The target is EspA, a protein from Enterobacterales.

Target sequence: MDTSTATSVASANASTSTSTVYDLGSMSKDEVVQLFNEVGVFQAALLMFAYMYQAQSDLSIAKFADMNEASKESTTAQKMANLVDAKIAEVQSSSNKDAKAKLPQEVIDYIKDPRNGITVSDVKDITVELGAGDLQTVKAAISAKSNNLTTVVNNSQLEIQQMSNTLNLLTSARADIQSLQYRTISAISLGK

Starting binder: MSLEEFVKLIKKFMEALAENKPEEARKILEEMEEKKKDTPGLIERFIEITKEVLEEVLEEIESQ

Modelled complex:
Amino acid sequence: MDTSTATSVASANASTSTSTVYDLGSMSKDEVVQLFNEVGVFQAALLMFAYMYQAQSDLSIAKFADMNEASKESTTAQKMANLVDAKIAEVQSSSNKDAKAKLPQEVIDYIKDPRNGITVSDVKDITVELGAGDLQTVKAAISAKSNNLTTVVNNSQLEIQQMSNTLNLLTSARADIQSLQYRTISAISLGK
Amino acid sequence: MSLEEFVKLIKKFMEALAENKPEEARKILEEMEEKKKDTPGLIERFIEITKEVLEEVLEEIESQ
Repeated sequence: MDTSTATSVASANASTSTSTVYDLGSMSKDEVVQLFNEVGVFQAALLMFAYMYQAQSDLSIAKFADMNEASKESTTAQKMANLVDAKIAEVQSSSNKDAKAKLPQEVIDYIKDPRNGITVSDVKDITVELGAGDLQTVKAAISAKSNNLTTVVNNSQLEIQQMSNTLNLLTSARADIQSLQYRTISAISLGK
Repeated sequence: MSLEEFVKLIKKFMEALAENKPEEARKILEEMEEKKKDTPGLIERFIEITKEVLEEVLEEIESQ
């Protein structure tokens, strides 16, 4: 999927209402209980839902940033795999059945960077000239990373959609509690 | 318990209070306590806080 779902979640976050936003997560239990007793049970529910909304929104923004990074990493992995393919084609087009080629330095640096987490089994030294079989092994390892990253992106899109549904639930629940509060207050005033 | 379930239970609790049905509100508190075991830590913390505050509100209403 794409970034449209995450953008919708960010837009929904921008429409929060009300007066004071308390960071309930940083307050002690006793402090929150005291606050809730001071403002009354309806306002306490609204404060709790506003906090949960903000926390959920922050999580969805962070998840979206992680998804975008994984998407960029997947693109980089595909670029590296394409560079290996060029070397495979070079070796396979040679009349020498024992032809070898060296990986581009960009690919070597990519694989050796521990942040990329690539393990190339059965190739002891990627810095030397490699035959077609070893080149194909290198490509397979890079392609596996690209596929794993694509899976991360797809799972993240589903999670962000679930988070968007939760934000909508919180918005609706806050409106319902405000309506209950007004209905209760109005009934008391009219009744005497 | 998921965040969605927790939000729905709180809404039902508030509806029961607005309708002056403390017995229904108390059953909802009991349901929150039973489901606390499978709840993420943030929601578990809010169940504990909410139960303490709402229990006091219910005792006040029931004593009237």

Every structure and every verdict here comes from computation, with no affinity measured.

The first mutant is K8L+K11E, in the binder's first helix. Lys8 grazes target Leu169, and Lys11 forms a salt bridge with target Asp176. Predicted binding goes down, so the starting design remains the incumbent. Leu8 settles against Leu169, but Glu11 puts a negative charge beside Asp176, probably turning attraction into repulsion.

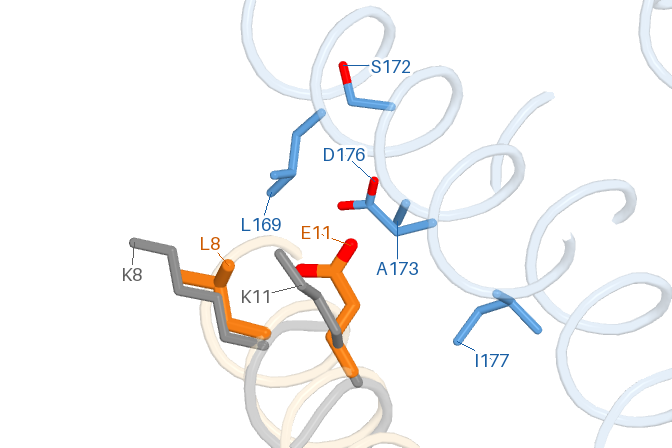
K8L+K11E near target Leu169 and Asp176, with old side chains in gray, new ones in orange and target residues in blue. Each close-up shows one of several predicted models, with close polar atoms joined by dashes; the text follows the consensus of the predictions, so the two can differ.

F6R+M14E changes two nonpolar residues: Phe6 rests on target Met48 and Met52, and Met14 on target Val41, Phe42, Ala45 and Ile177. When the pair is modeled, the complex is greatly destabilized. No reliable pose emerges, plausibly because burying charges in these greasy patches means stripping away their water.

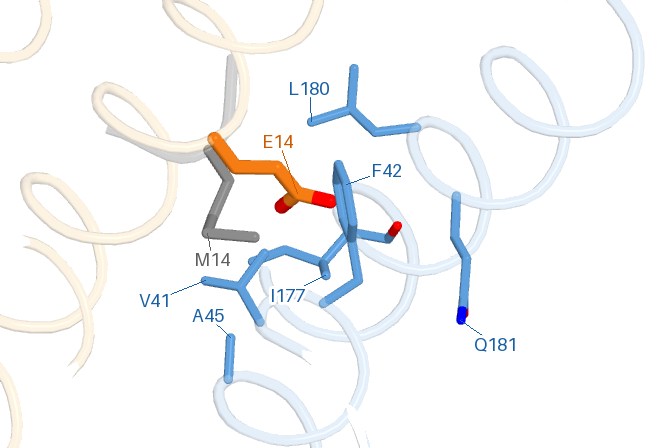
M14E overlaid on the incumbent's pose, near target Val41, Phe42, Ala45 and Ile177.

Next comes L3R+E4I+K11D+E52N. Leu3 touches target Met52 and Thr166, Glu4 touches target Leu169, and Lys11 and Glu52 pair with target Asp176 and Lys29, respectively. This binder is predicted to stick far worse than the incumbent. Its placement is uncertain, but losing both salt bridges and charging a nonpolar contact could each contribute.

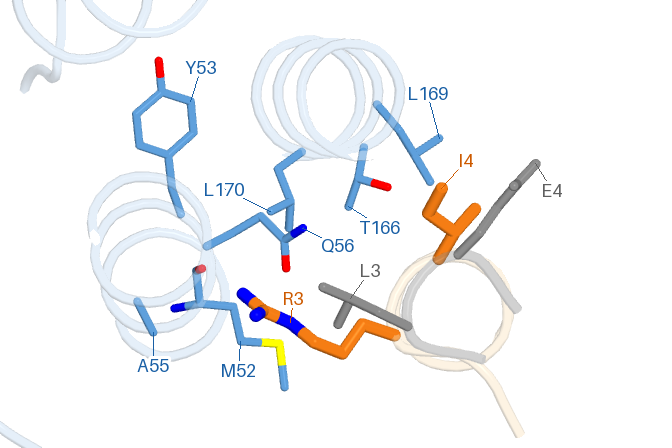
L3R+E4I overlaid on the incumbent's pose, near target Met52, Thr166 and Leu169.

R45F+T50I moves to the binder's third helix, where Arg45 hydrogen-bonds to the backbone of target Leu24 and Met27, and Thr50 only brushes target Met48. The model estimates that the pair boosts binding, making this the new incumbent. Phe45 lies against target Lys29, and Ile50 reaches target Phe36 and Met48. The added nonpolar contact seems to outweigh the lost hydrogen bonds.

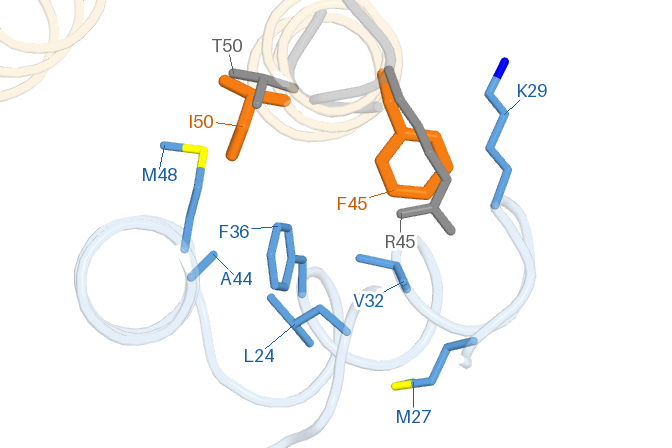
R45F+T50I among target Leu24, Met27, Lys29, Phe36 and Met48.

In V7I+M14F+E48D+V57H, Val7 starts on target Phe49 and Leu169, and Met14 on target Val41, Phe42 and Ile177. Glu48 and Val57 skim target Lys29 and Val41, respectively. With these mutations, predicted binding improves, and all four carry forward. Ile7 adds target Leu170, Phe14 adds target Ala45, and His57 leans on Val41, while Asp48 makes no lasting contact. Fuller packing is a likely explanation, though no single mutation can claim the credit.

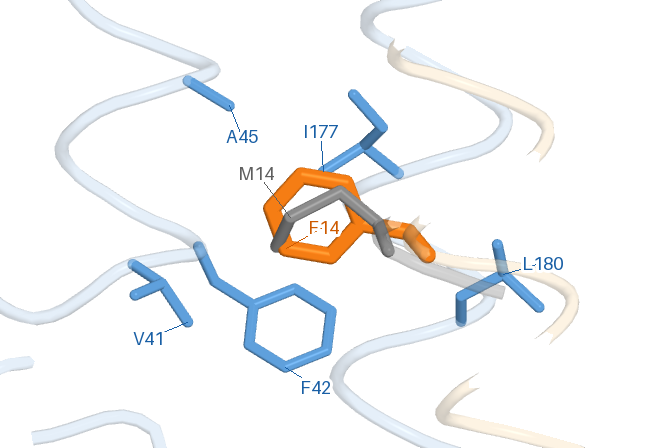
M14F beside target Val41, Phe42, Ala45 and Ile177.

F45W+I50M revisits Phe45, now on target Lys29 and Val32, and Ile50, on target Phe36, Ala44 and Met48. Predicted binding stays put, and so does the incumbent. Trp45 extends to target Leu24, and Met50 trades Ala44 for target Ala45. Both sites appear to accept more than one nonpolar shape.

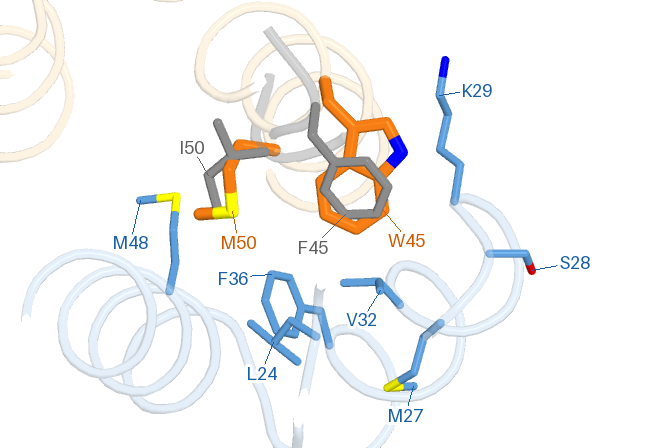
F45W+I50M near target Leu24, Lys29, Val32, Phe36 and Met48.

K11V+I49V replaces Lys11, which touches target Ala173 and pairs with Asp176, and Ile49, which sits on target Lys29, Val32, Val33 and Phe36. The modeled complex is stabilized, and this mutant becomes the incumbent. Val11 keeps Ala173, Val49 keeps all its partners, and the binder's Glu52 and Val53 regain contact with Val33. The salt bridge proves dispensable here, and smaller side chains may let the helices seat better.

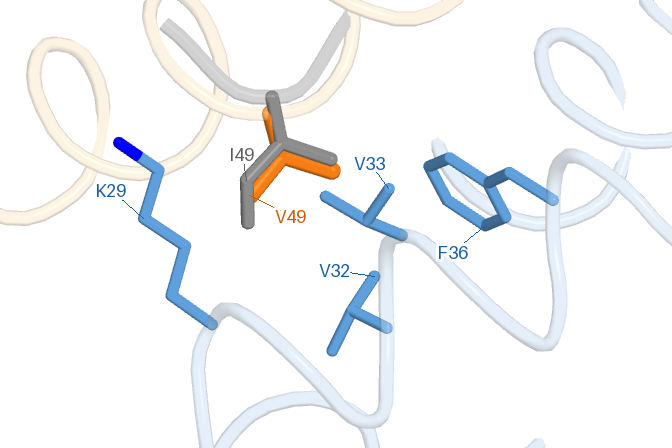
I49V against target Lys29, Val32, Val33 and Phe36.

K8P+A18H+F45K+F46A spans both contacting helices. On the target, Lys8 touches Leu169, Ala18 grazes Leu180, Phe45 covers Ser28, Lys29 and Val32, and Phe46 nestles among Leu24, Met48, Tyr51 and Met52. This binder is expected to stick far worse than the incumbent. His18 and Lys45 gain hydrogen bonds to the target, but Ala46 keeps only Met48, which the binder's Phe6 and Ile10 lose. Removing the ring at 46 probably leaves a hole, and proline may distort the first helix.

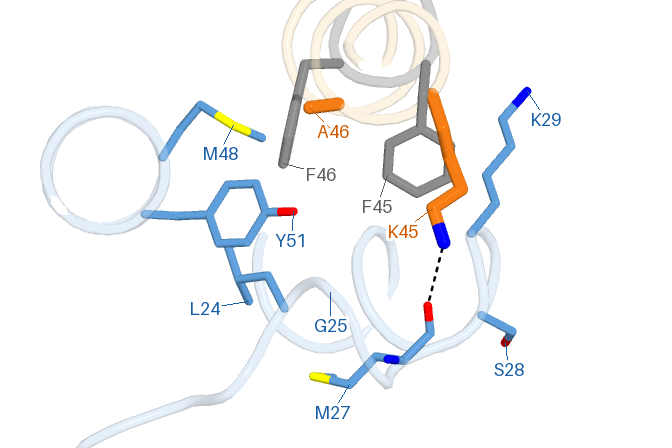
F45K+F46A near target Leu24, Met27, Lys29, Met48 and Tyr51.

E4V+L54F alters Glu4, now hydrogen-bonded to target Gln162 and Thr166, and Leu54, which touches target Val41. The model estimates that the pair diminishes binding. Val4 still packs against the target but cannot make those hydrogen bonds, a plausible cost. Phe54 stays on Val41, though its bulk may also matter.

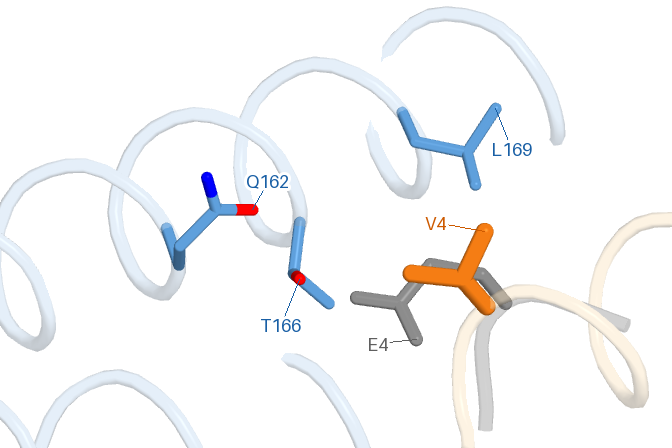
E4V beside target Gln162, Thr166 and Leu169.

F6W+I50W enlarges Phe6, on target Met48 and Met52, and Ile50, on target Phe36, Ala44 and Met48. When both enter the incumbent, predicted binding is sharply weakened. The binder shifts, Trp6 finds no stable contact, and Trp50 loses Met48. Two tryptophans are probably more than this space can hold.

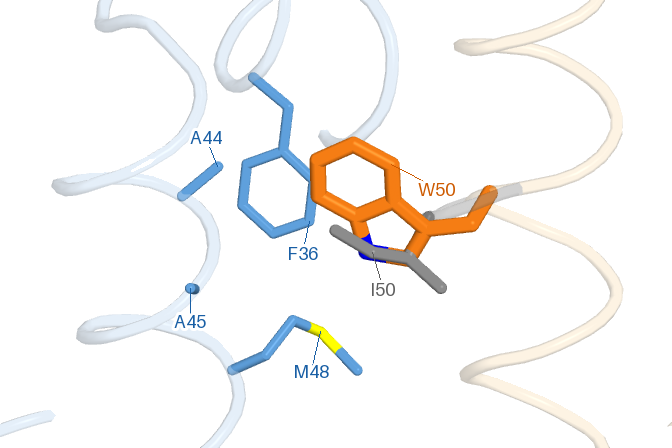
I50W near target Phe36, Ala44, Ala45 and Met48.

In E4Q+F14H+K27R+L54V, Glu4 starts bonded to target Gln162 and Thr166, Phe14 fills the target pocket around Phe42, and Leu54 touches target Val41. Lys27, in the binder's middle helix, has no regular partner. Predicted binding holds about level, so the incumbent stays. Gln4 retains the Thr166 bond, His14 keeps the pocket contacts and bonds to Val41's backbone, Val54 still touches Val41, and Arg27 remains unengaged. These replacements seem to preserve each residue's job.

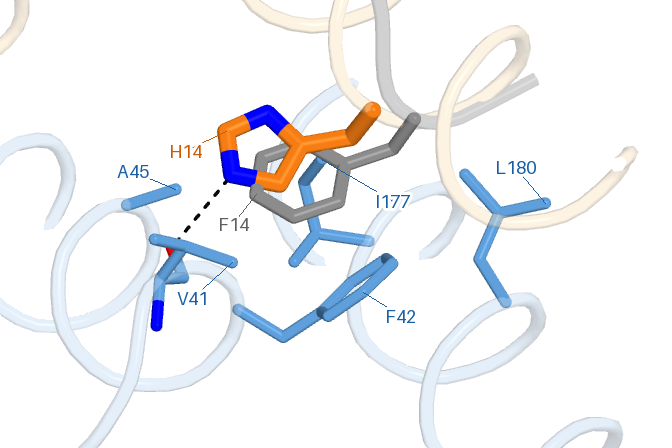
F14H among target Val41, Phe42, Ala45 and Ile177.

I43V+E44K changes two third-helix residues with no persistent target contact. The modeled complex is essentially unaffected, and the incumbent stands. Neither replacement engages the target, which likely explains why even a charge reversal passes unnoticed.

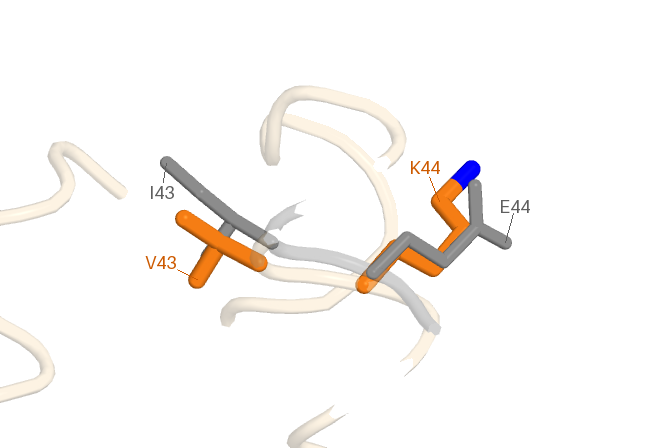
I43V+E44K, with no target residue close enough to draw.

L3E+L54R swaps out Leu3, on target Met52 and Thr166, and Leu54, on target Val41. This binder is predicted to stick much worse than the incumbent. Glu3 only skims target Gln56 and Thr166, and Arg54 loses its hold. Charged side chains apparently make poor substitutes at these nonpolar contacts.

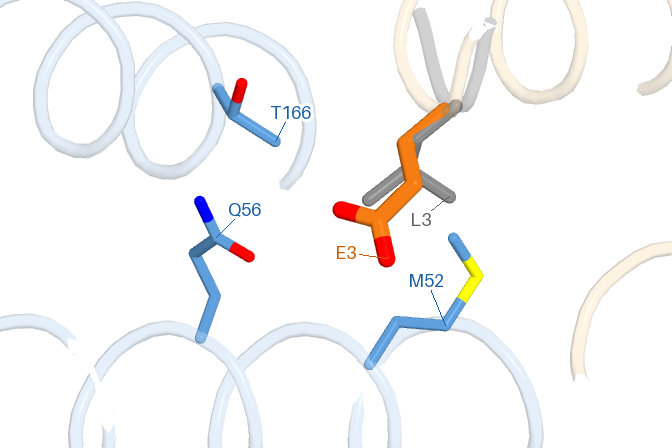
L3E near target Met52, Gln56 and Thr166.

I7W+F14M changes Ile7, on target Phe49, Leu169 and Leu170, and returns the pocket residue Phe14 to methionine. The model estimates a drop in binding. Met14 keeps the same partners, while Trp7 gives up Leu170 and stretches to hydrogen-bond with target Asp176. The binder's Leu3 and Glu4 lose their usual grip around target Thr166, suggesting that the large ring displaces this end of the helix.

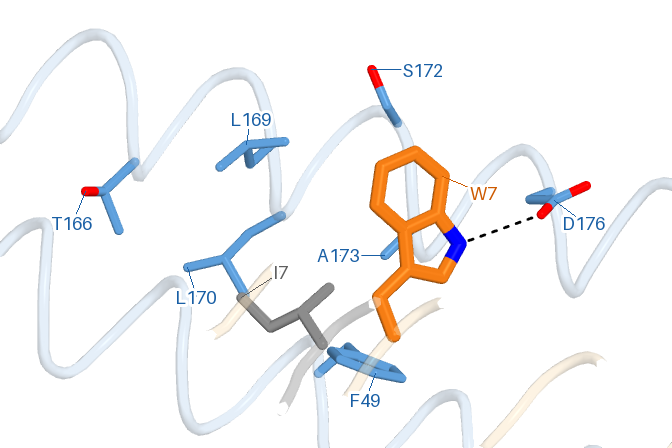
I7W near target Phe49, Leu169, Leu170, Ala173 and Asp176.

E15R+E19D involves Glu15, which touches target Leu180, and Glu19, which has no steady partner. Introduced into the incumbent, the pair leaves predicted binding essentially unchanged and is not kept. Arg15 forms a salt bridge with target Asp176, and Asp19 forms one with target Arg183. Competition from water may leave such pairs worth little.

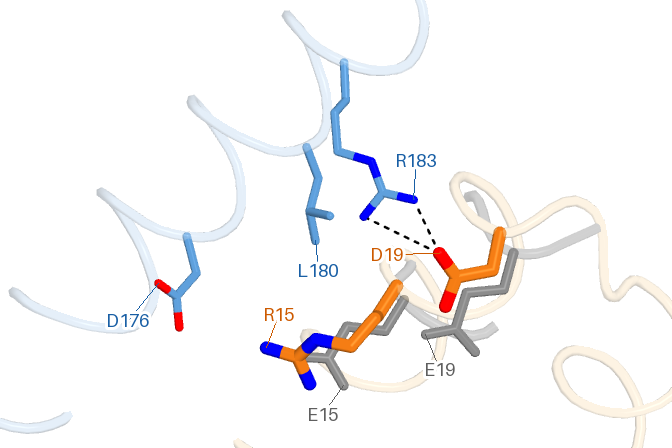
E15R+E19D near target Asp176, Leu180 and Arg183.

K8R+E19D combines the same change to the unpartnered Glu19 with one at Lys8, which rests on target Leu169. Predicted binding barely moves, and the incumbent remains. Arg8 makes the same contact, as befits a similar long, positive side chain, and the bridge from Asp19 to target Arg183 again brings no evident gain.

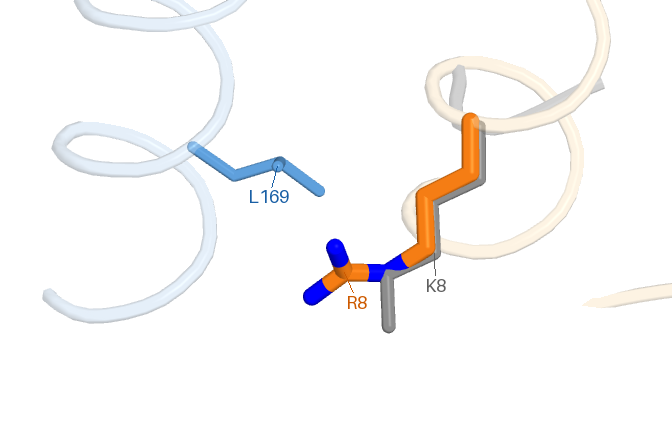
K8R beside target Leu169.

I10T+E19D again shortens Glu19 and also replaces Ile10, which touches target Met48 and Phe49. The modeled complex is about as stable as before, so the incumbent is retained. Thr10 keeps Phe49 but loses Met48, while Asp19 pairs with target Arg183. The contacts alone do not explain why the lost packing costs so little.

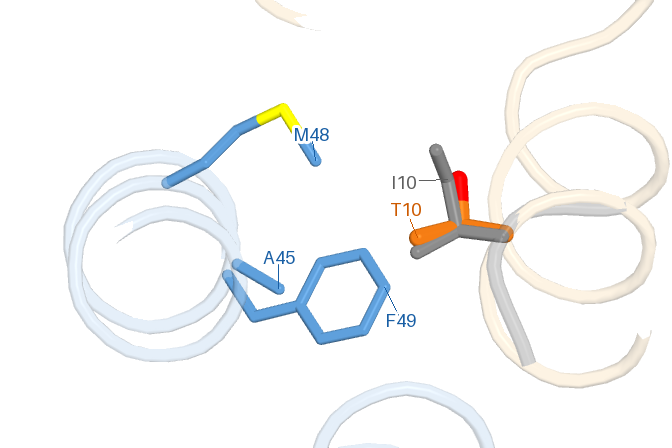
I10T near target Ala45, Met48 and Phe49.

The best design overall carries V7I+K11V+M14F+R45F+E48D+I49V+T50I+V57H. It has a confidently modeled interface and is predicted to bind far better than the starting design.

Final binder: MSLEEFIKLIVKFFEALAENKPEEARKILEEMEEKKKDTPGLIEFFIDVIKEVLEEHLEEIESQ

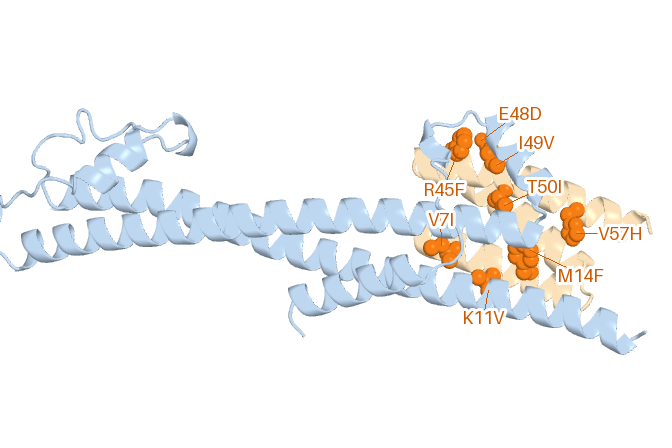
The final complex, with the target in pale blue, the binder in pale orange and side chains that differ from the start as orange spheres.

Against EspA, the predictions favor two helices presenting well-fitted, mostly nonpolar side chains. On the binder's first helix, that means Leu3 and Phe6 over target Met52, Ile7 against target Phe49 and Leu170, a small Val11 on target Ala173, and an uncharged ring at 14 in the pocket by target Phe42. Position 4 seems to prefer a side chain that can hydrogen-bond to target Thr166.

On the third helix, they favor an aromatic residue at 45 beside target Lys29, Phe46 against target Met48 and Tyr51, valines at 49 and 53 over target Val33 and Phe36, isoleucine or methionine at 50, and leucine or valine at 54.

Because the mutations came in groups, these preferences are inferences. The predictions argue against charges at binder positions 3, 6, 14 and 54, acids at 11, tryptophan at 6, 7 and 50, proline within the first helix, and shrinking Phe46. Extra salt bridges at the rim bring little predicted benefit.